# Changing a nanobody against a bacterial DNA 3'-5' helicase

The target is a bacterial DNA 3'-5' helicase, possibly a single domain of it.

Target sequence: MYQKLRALRLELARAQGVPPYVIFHDTTLMEIARARPRSLAGLGAVSGVGEAKLERYGPQFLKAVREA

Starting nanobody, numbered sequentially: QVQLQESGGGLVQAGGSLRLSCTTSGFTSRIFLYSWFRQAPGEEREFVGAILARSPLTDYADSVKGRFTISRDNAKNTFYLQMNSLKTEDTAVYYCAAKAPTSDDPDDGPAVFYWGQGTQVTVSS

Here is the predicted structure of the unmutated complex.
Amino acid sequence: MYQKLRALRLELARAQGVPPYVIFHDTTLMEIARARPRSLAGLGAVSGVGEAKLERYGPQFLKAVREA
Amino acid sequence: QVQLQESGGGLVQAGGSLRLSCTTSGFTSRIFLYSWFRQAPGEEREFVGAILARSPLTDYADSVKGRFTISRDNAKNTFYLQMNSLKTEDTAVYYCAAKAPTSDDPDDGPAVFYWGQGTQVTVSS
Repeated sequence: MYQKLRALRLELARAQGVPPYVIFHDTTLMEIARARPRSLAGLGAVSGVGEAKLERYGPQFLKAVREA
Repeated sequence: QVQLQESGGGLVQAGGSLRLSCTTSGFTSRIFLYSWFRQAPGEEREFVGAILARSPLTDYADSVKGRFTISRDNAKNTFYLQMNSLKTEDTAVYYCAAKAPTSDDPDDGPAVFYWGQGTQVTVSS
């Protein structure tokens, strides 16, 4: 799971021309991989996942968790 | 004092509709996610749907997708669950929940959900 989410983060970071930590910090990404949230509510419960990141990245990260 | 209060629960025949309301009060920081959950007797609490407070982004459980619609009215501090084509399997206590940051930084603070007390929805055949 974690490696799949790291790959998605890198893809988004490259598309936006920013470092990967601007998408999510490593600790946040590890928590998403551990909790494997399958809903916006579940993803929003993860520390470091706020309103802006839910709106921008929530659908893509939920898709990645749901497909694993 | 933060409060969430559900209303609109009751008894309805299968195939019928209900609209639940959740009124929020006492929040000192901005709510950014509204959600509905439900729990049937002997079952774990189940996600039903969510909507962002400042965006039309929604998410629904597969079991209710196409039948249930979450919406909000920020001016009234209220959000809703429209339940159509109800089935006996939808019988549960429905809880509203709202997420607000515990700090002034909505991207860095721990996320806390605040919960209502629940409203009973019973779908008869």

All structures and binding effects here are computed, and none is measured.

## L52M and F113A

With L52M and F113A, the modelled complex seems more tightly bound than the starting one. In the binder's CDR2, L52 rests against target L54 and E55. The longer, more flexible methionine keeps both and also reaches target E51. In CDR3, F113 lies against target A41, a contact that alanine gives up. Elsewhere, binder L33 picks up target L54, and binder D107 forms a backbone-to-backbone hydrogen bond with target G50.

Methionine's reach may explain the gain, but neither change is tested alone. This mutant becomes the template, the design on which further changes are made.

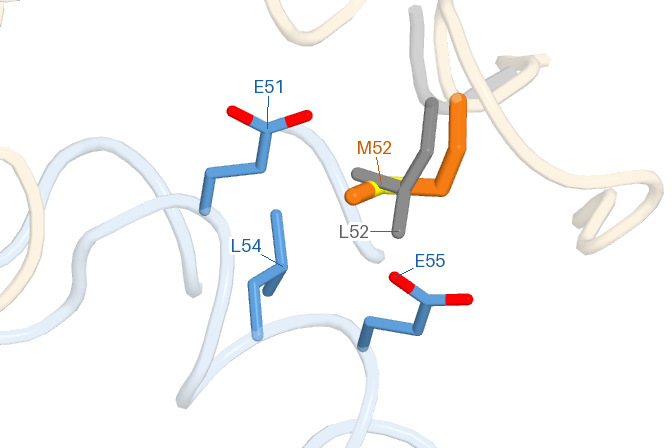
L52M beside target E51, L54 and E55, with the old side chain gray, the new one orange and target residues blue. Dashes in these pictures mark polar contacts in a single prediction; only those that persist from model to model count as bonds in the text.

## S55K

S55K is predicted to be highly detrimental to binding, relative to the template. Binder S55, in CDR2, hydrogen-bonds to target E55. Lysine might look like a natural partner for that glutamate, but the mutant has no reliable pose. Perhaps the site suits a short hydrogen-bond donor and cannot accommodate a long side chain. The template keeps serine.

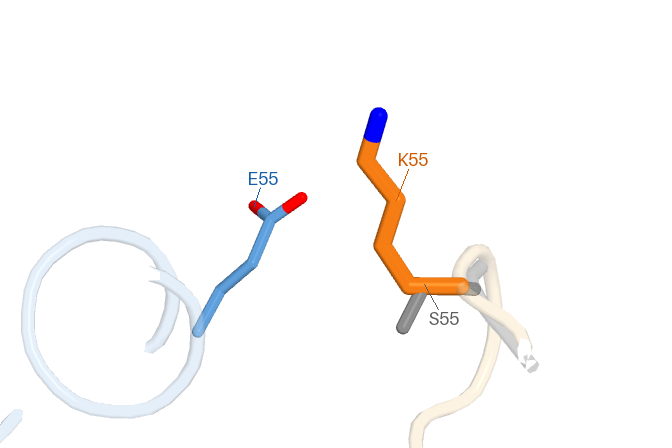
S55K shown with target E55.

## M52Y

The M52Y mutant is expected to show much weaker binding than the template. Binder M52 lies along target E51, L54 and E55, and with tyrosine there the nanobody cannot be placed with confidence. Since both leucine and methionine fit, a rigid aromatic ring may be too bulky against this helix. M52 stays.

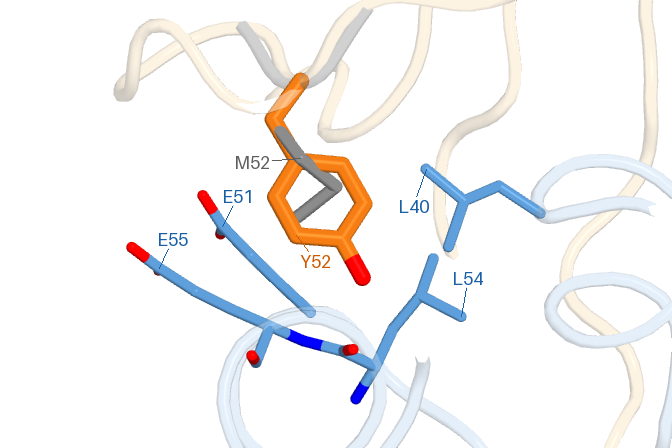
M52Y laid onto the template's pose, with target L40, E51, L54 and E55.

## A50M and R54K

As for A50M with R54K, this binder is predicted to hold the target far more loosely. In the template's CDR2, A50 just grazes target L40, while R54 forms a salt bridge with target E51. The mutant yields no trustworthy pose. Methionine could crowd the interface, or lysine could miss arginine's geometry despite keeping its charge. Neither change is kept.

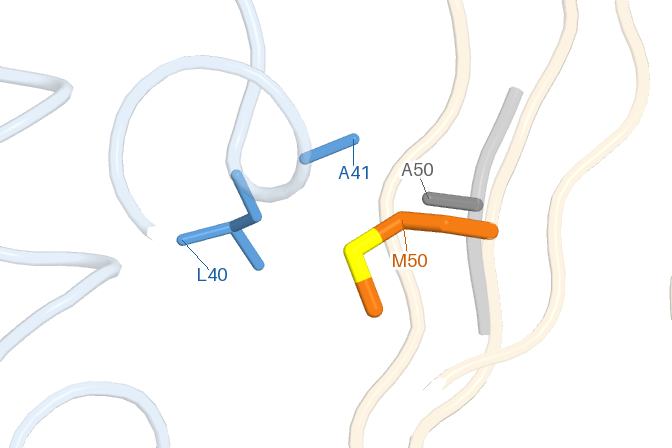
A50M next to target L40 and A41.

## F32Y and D59R

For the F32Y/D59R mutant, predicted binding deteriorates sharply. Binder F32, in CDR1, sits against target E51 and L54. Binder D59, in CDR2, touches target L40, hydrogen-bonds to its backbone and makes a salt bridge with target R66.

No dependable pose emerges for the mutant. Putting a positive charge opposite target R66 is the obvious suspect, though tyrosine's extra hydroxyl could also matter. The template stands.

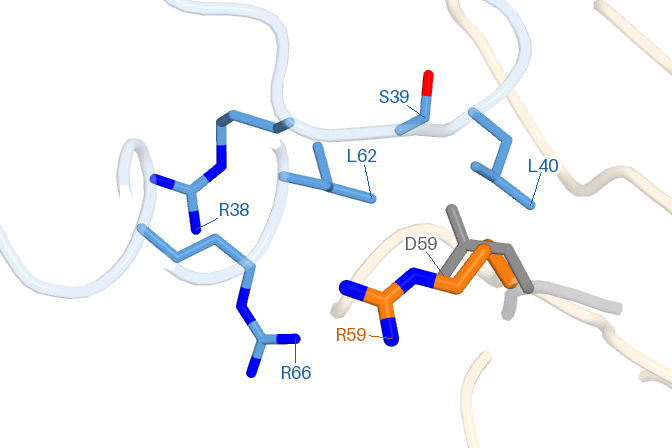
D59R among target R38, S39, L40, L62 and R66.

## R30S

With R30S, the modelled complex seems about as tightly bound as the template. Neither arginine nor serine makes a lasting target contact from this CDR1 position, which is probably why losing the charge matters so little. The template retains R30.

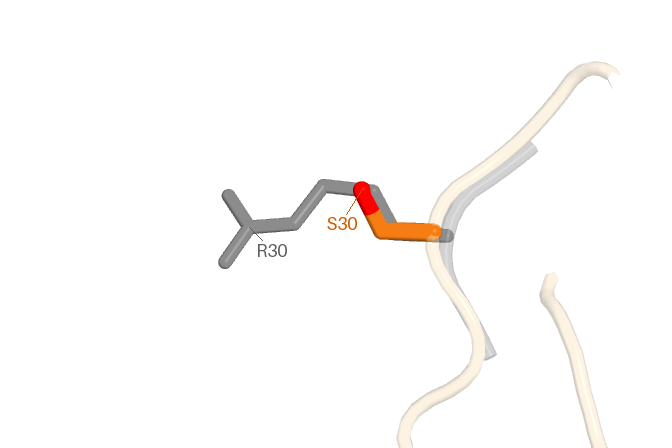
R30S, with no target residue near enough to draw.

## K99F

K99F is predicted to be highly beneficial for binding, relative to the template. There, K99 in CDR3 hydrogen-bonds to the backbone of target A41. Phenylalanine trades that bond for packing against the same residue, and the backbone bond between binder D107 and target G50 disappears.

The gain thus comes despite lost hydrogen bonds. A plausible reason is that lysine pays to shed water beside a small nonpolar residue, whereas a hydrophobic side chain benefits from burial. This mutant becomes the template.

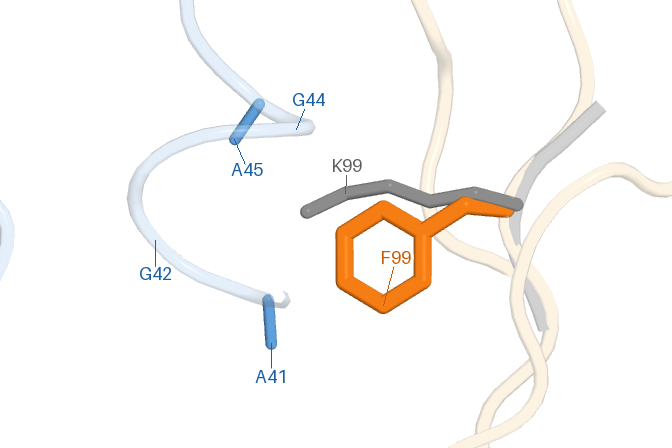
K99F facing target A41, G42, G44 and A45.

## S35L and L57Y

The S35L/L57Y mutant is expected to bind much more weakly than the template. In CDR1, S35 only brushes target A41, and leucine makes fuller contact. In CDR2, Y57 meets target L40 and P59, as L57 does.

The surroundings shift, however. Binder M52 gains target P59 but loses E51, binder F99 gains target G44, and binder L33 and F37 both come off target A41. The added bulk may displace contacts that already fit well. Both changes are dropped.

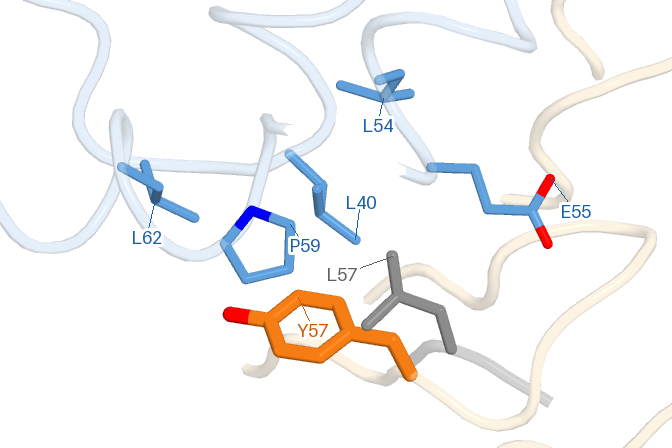
L57Y with target L40, L54, E55, P59 and L62.

## F32L and S55M

Carrying F32L and S55M, the binder is predicted to grip the target far more loosely. Binder L32 keeps phenylalanine's contacts with target E51 and L54 and adds G44. Binder M55 touches target E55 but cannot supply serine's hydrogen bond. Binder L33, F37 and D107 also lose target L54, A41 and K53, respectively.

Together with S55K, this suggests that the small hydroxyl matters, although F32L may share the blame. The template is unchanged.

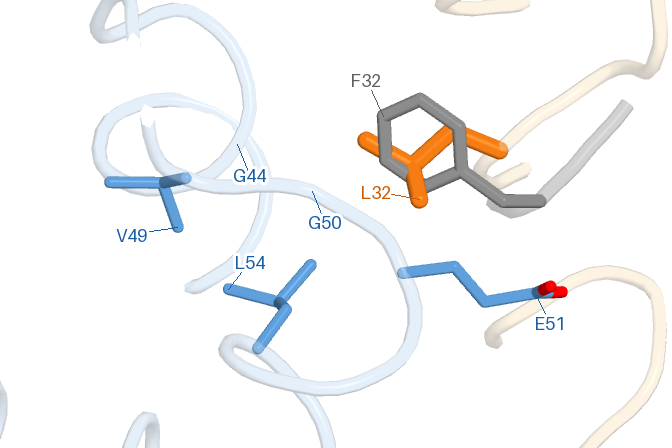
F32L near target G44, V49, G50, E51 and L54.

## D59E

For the D59E mutant, computed binding deteriorates greatly. Glutamate preserves aspartate's contact and backbone hydrogen bond with target L40 and its salt bridge with target R66, and it even adds target S39. Yet binder L33 loses target L54, and the framework residues F37 and F47 lose target A41.

My reading is that keeping the same polar bonds with an extra methylene nudges the neighboring binder surface out of place. Charge alone is evidently not enough, and D59 stays.

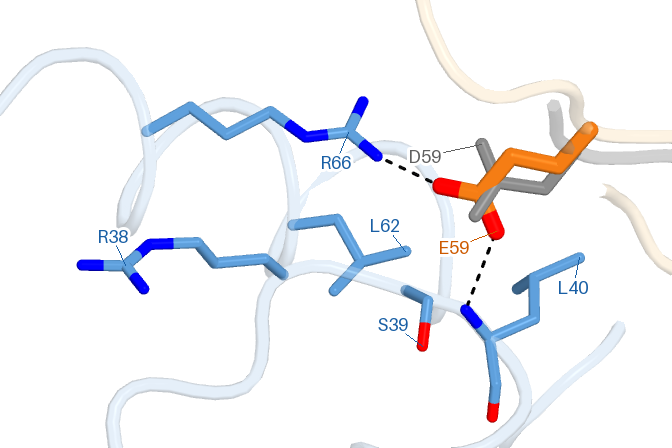
D59E beside target R38, S39, L40, L62 and R66.

## D107N

With D107N, the complex seems roughly as tightly bound in the prediction. D107, in CDR3, leans on target K53, whereas asparagine only skims target G48. Neither the charge nor that lysine contact appears important in this template. The change is not adopted.

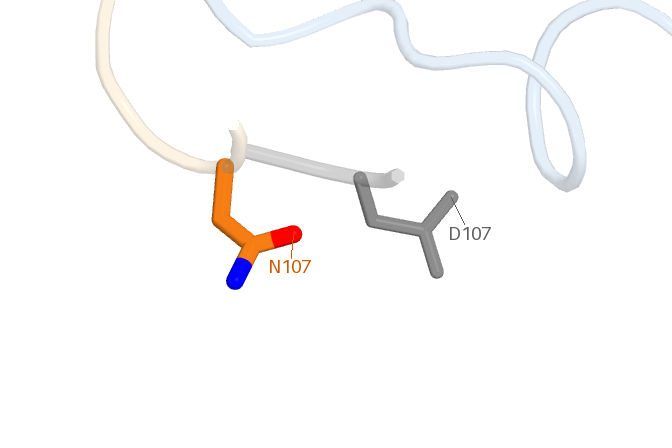
D107N, with the old binder laid onto the new pose and no target residue close enough to draw.

## G109H

G109H is predicted to be about neutral for binding, relative to the template. G109, in CDR3, lightly touches target S47 and G48. Histidine settles against target G50, while binder D107 loses target K53. These effects may cancel, or both may be minor. Glycine remains.

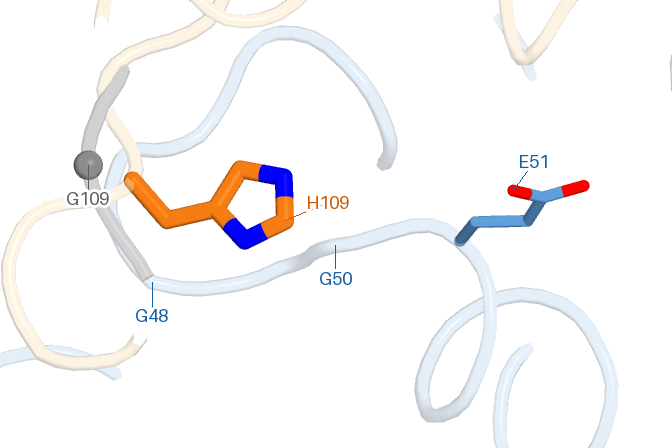
G109H alongside target G48, G50 and E51.

## M52L and L57D

The M52L/L57D mutant is expected to show weaker binding than the template, and it docks differently. Binder position 52 leaves target E51, L54 and E55 for L40 and A41. Binder position 57 exchanges its packing against target L40 and P59 for hydrogen bonds to target S39 and the L40 backbone.

Since L52 suits the starting pose, a charge on the nonpolar patch under position 57 is the likelier trigger, though it is not tested alone. Neither change is carried forward.

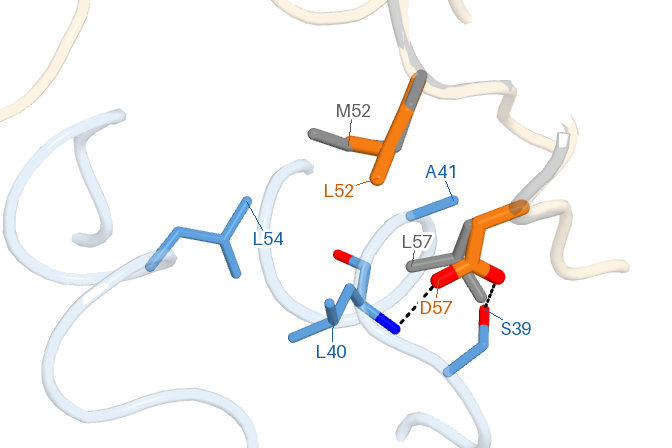
M52L and L57D, with the old binder laid onto the new pose, near target S39, L40, A41 and L54.

## F32H and D59T

As for F32H with D59T, the binder is predicted to attach far more loosely, and no convincing pose is found. Histidine is more polar than the phenylalanine that covers target E51 and L54. Threonine cannot reproduce aspartate's salt bridge with target R66 and may miss the backbone of target L40. Either could be responsible, and both are discarded.

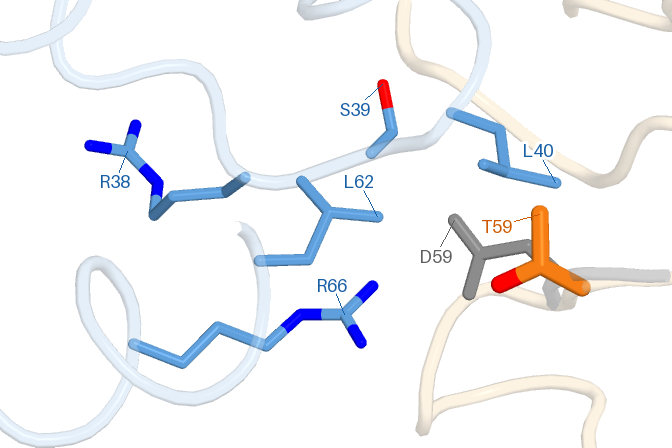
D59T laid onto the template's pose, with target R38, S39, L40, L62 and R66.

## A50Y and D107Q

For the A50Y/D107Q mutant, predicted binding falls steeply. In the template, binder A50 is just within reach of target L40 and binder D107 contacts target K53. The mutant's placement is uncertain. Because position 107 tolerates asparagine, and both mutants that enlarge position 50 fare badly, I suspect crowding by tyrosine. The template stays as it is.

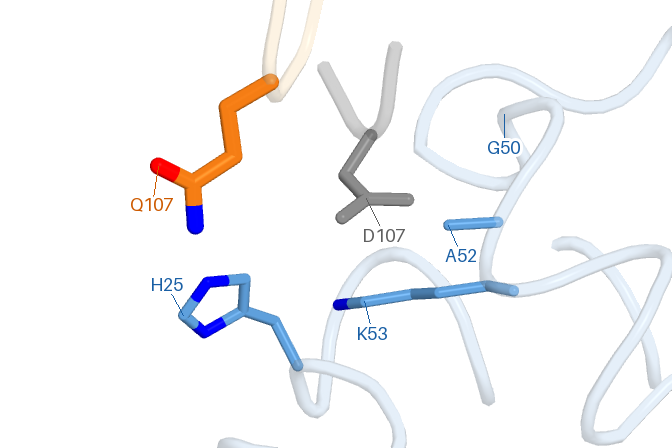
D107Q laid onto the template's pose, with target H25, G50, A52 and K53.

## L33E and L57Y

With L33E and L57Y, the modelled complex seems much more loosely bound and lacks a well-defined pose. L33, in CDR1, nestles among target L40, A41 and L54, while binder L57 covers target L40 and P59. Burying glutamate among those nonpolar residues is probably costly. However, L57Y also appears in an earlier poor mutant, so the blame cannot be assigned. Neither is retained.

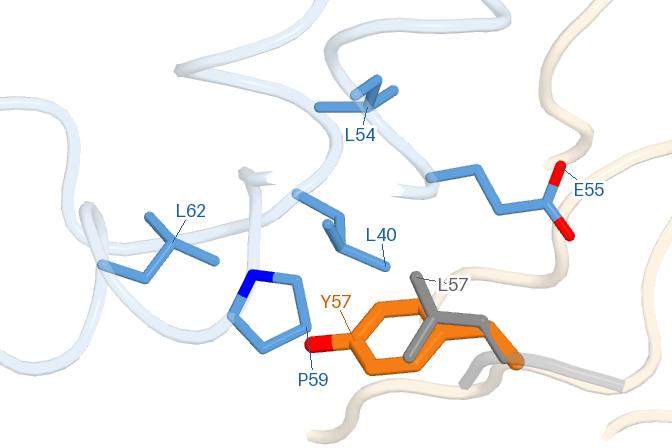
L57Y laid onto the template's pose, with target L40, L54, E55, P59 and L62.

## D59F and P110Y

D59F with P110Y is predicted to be very detrimental to binding, and the mutant has no credible pose. Phenylalanine can make neither aspartate's hydrogen bond to the backbone of target L40 nor its salt bridge with target R66. P110 has only a glancing contact with target S47, but replacing a proline could also reshape CDR3. The template keeps both original residues.

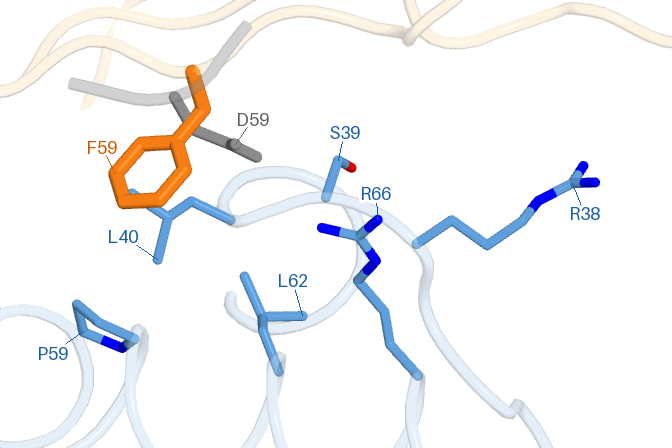
D59F among target R38, S39, L40, P59, L62 and R66.

## F99L and A111S

The F99L/A111S mutant is expected to show stronger binding than the template. Binder position 99 stays hydrophobic, but its contact moves from target A41 to G44. Binder A111 grazes target G44, and serine grazes both G44 and V49.

Elsewhere in CDR3, D107 regains its backbone-to-backbone hydrogen bond with target G50. Binder D108 forms another with target G48, plus a salt bridge with target K53. The pair may let CDR3 settle closer to this target loop, though neither change can be credited separately. This mutant becomes the template.

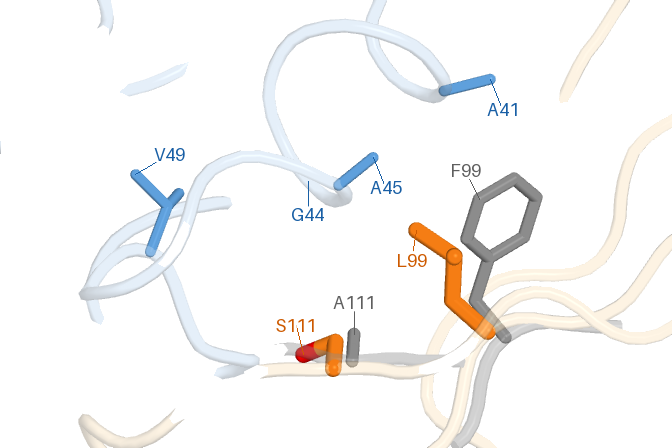
F99L and A111S with target A41, G44, A45 and V49.

## L33D and S111P

For the L33D/S111P mutant, computed binding deteriorates severely, leaving no pose to rely on. Aspartate puts a charge where leucine contacts target L40, A41 and L54, echoing L33E. Proline replaces a serine that lightly touches target G44 and V49, and it could distort the CDR3 backbone. Both explanations are plausible, and neither change is kept.

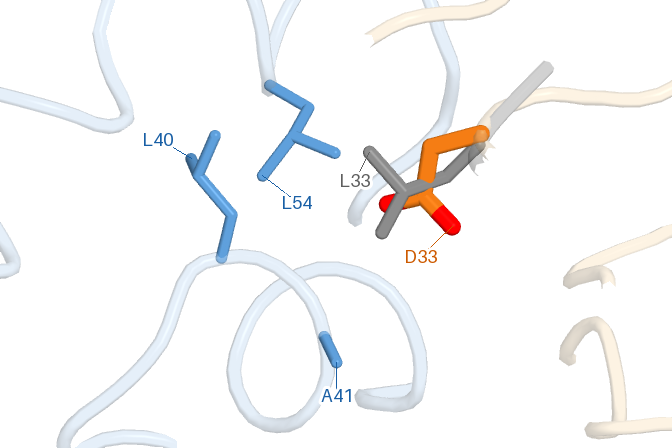
L33D laid onto the template's pose, with target L40, A41 and L54.

## What this target wants from a binder

The best design carries L52M, K99L (by way of K99F), A111S and F113A. It has a confidently modelled interface and is predicted to bind far better than the starting nanobody.

Final sequence: QVQLQESGGGLVQAGGSLRLSCTTSGFTSRIFLYSWFRQAPGEEREFVGAIMARSPLTDYADSVKGRFTISRDNAKNTFYLQMNSLKTEDTAVYYCAALAPTSDDPDDGPSVAYWGQGTQVTVSS

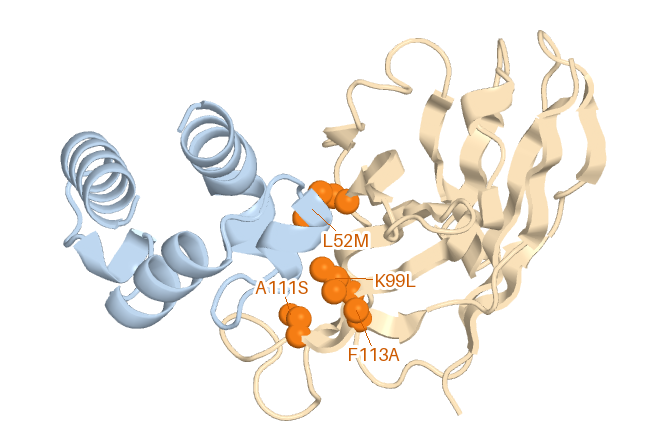
The whole final complex, with the target pale blue, the binder pale orange and side chains that differ from the start as orange spheres.

The predictions favor closely fitted hydrophobic side chains over the target's helices. Binder L33 covers target L40, A41 and L54, framework F37 and F47 meet target A41, and binder L57 spans target L40, E55 and P59. Binder F32 and M52 both lie against target E51 and L54. The clearest single gain comes from making binder position 99 nonpolar, beside target A41 and G44.

Around this core, they favor precise polar partners: aspartate at binder 59 for the target's L40 backbone and R66, serine at binder 55 for target E55, and probably arginine at binder 54 for target E51. In the best design, CDR3 also pairs its backbone with target G48 and G50 and brings D108 to target K53.

The predictions argue against lengthening binder D59, placing lysine at 55 or placing tyrosine at 52. Paired changes suggest, less firmly, avoiding acids at binder 33 and 57 and extra bulk at 35, 50 and 57. Binder positions 30, 107 and 109 tolerate the single changes tried, without benefit. Judge any new contact by what it displaces, since several mutants gain one locally while losing packing on target A41, and are predicted to bind far more weakly.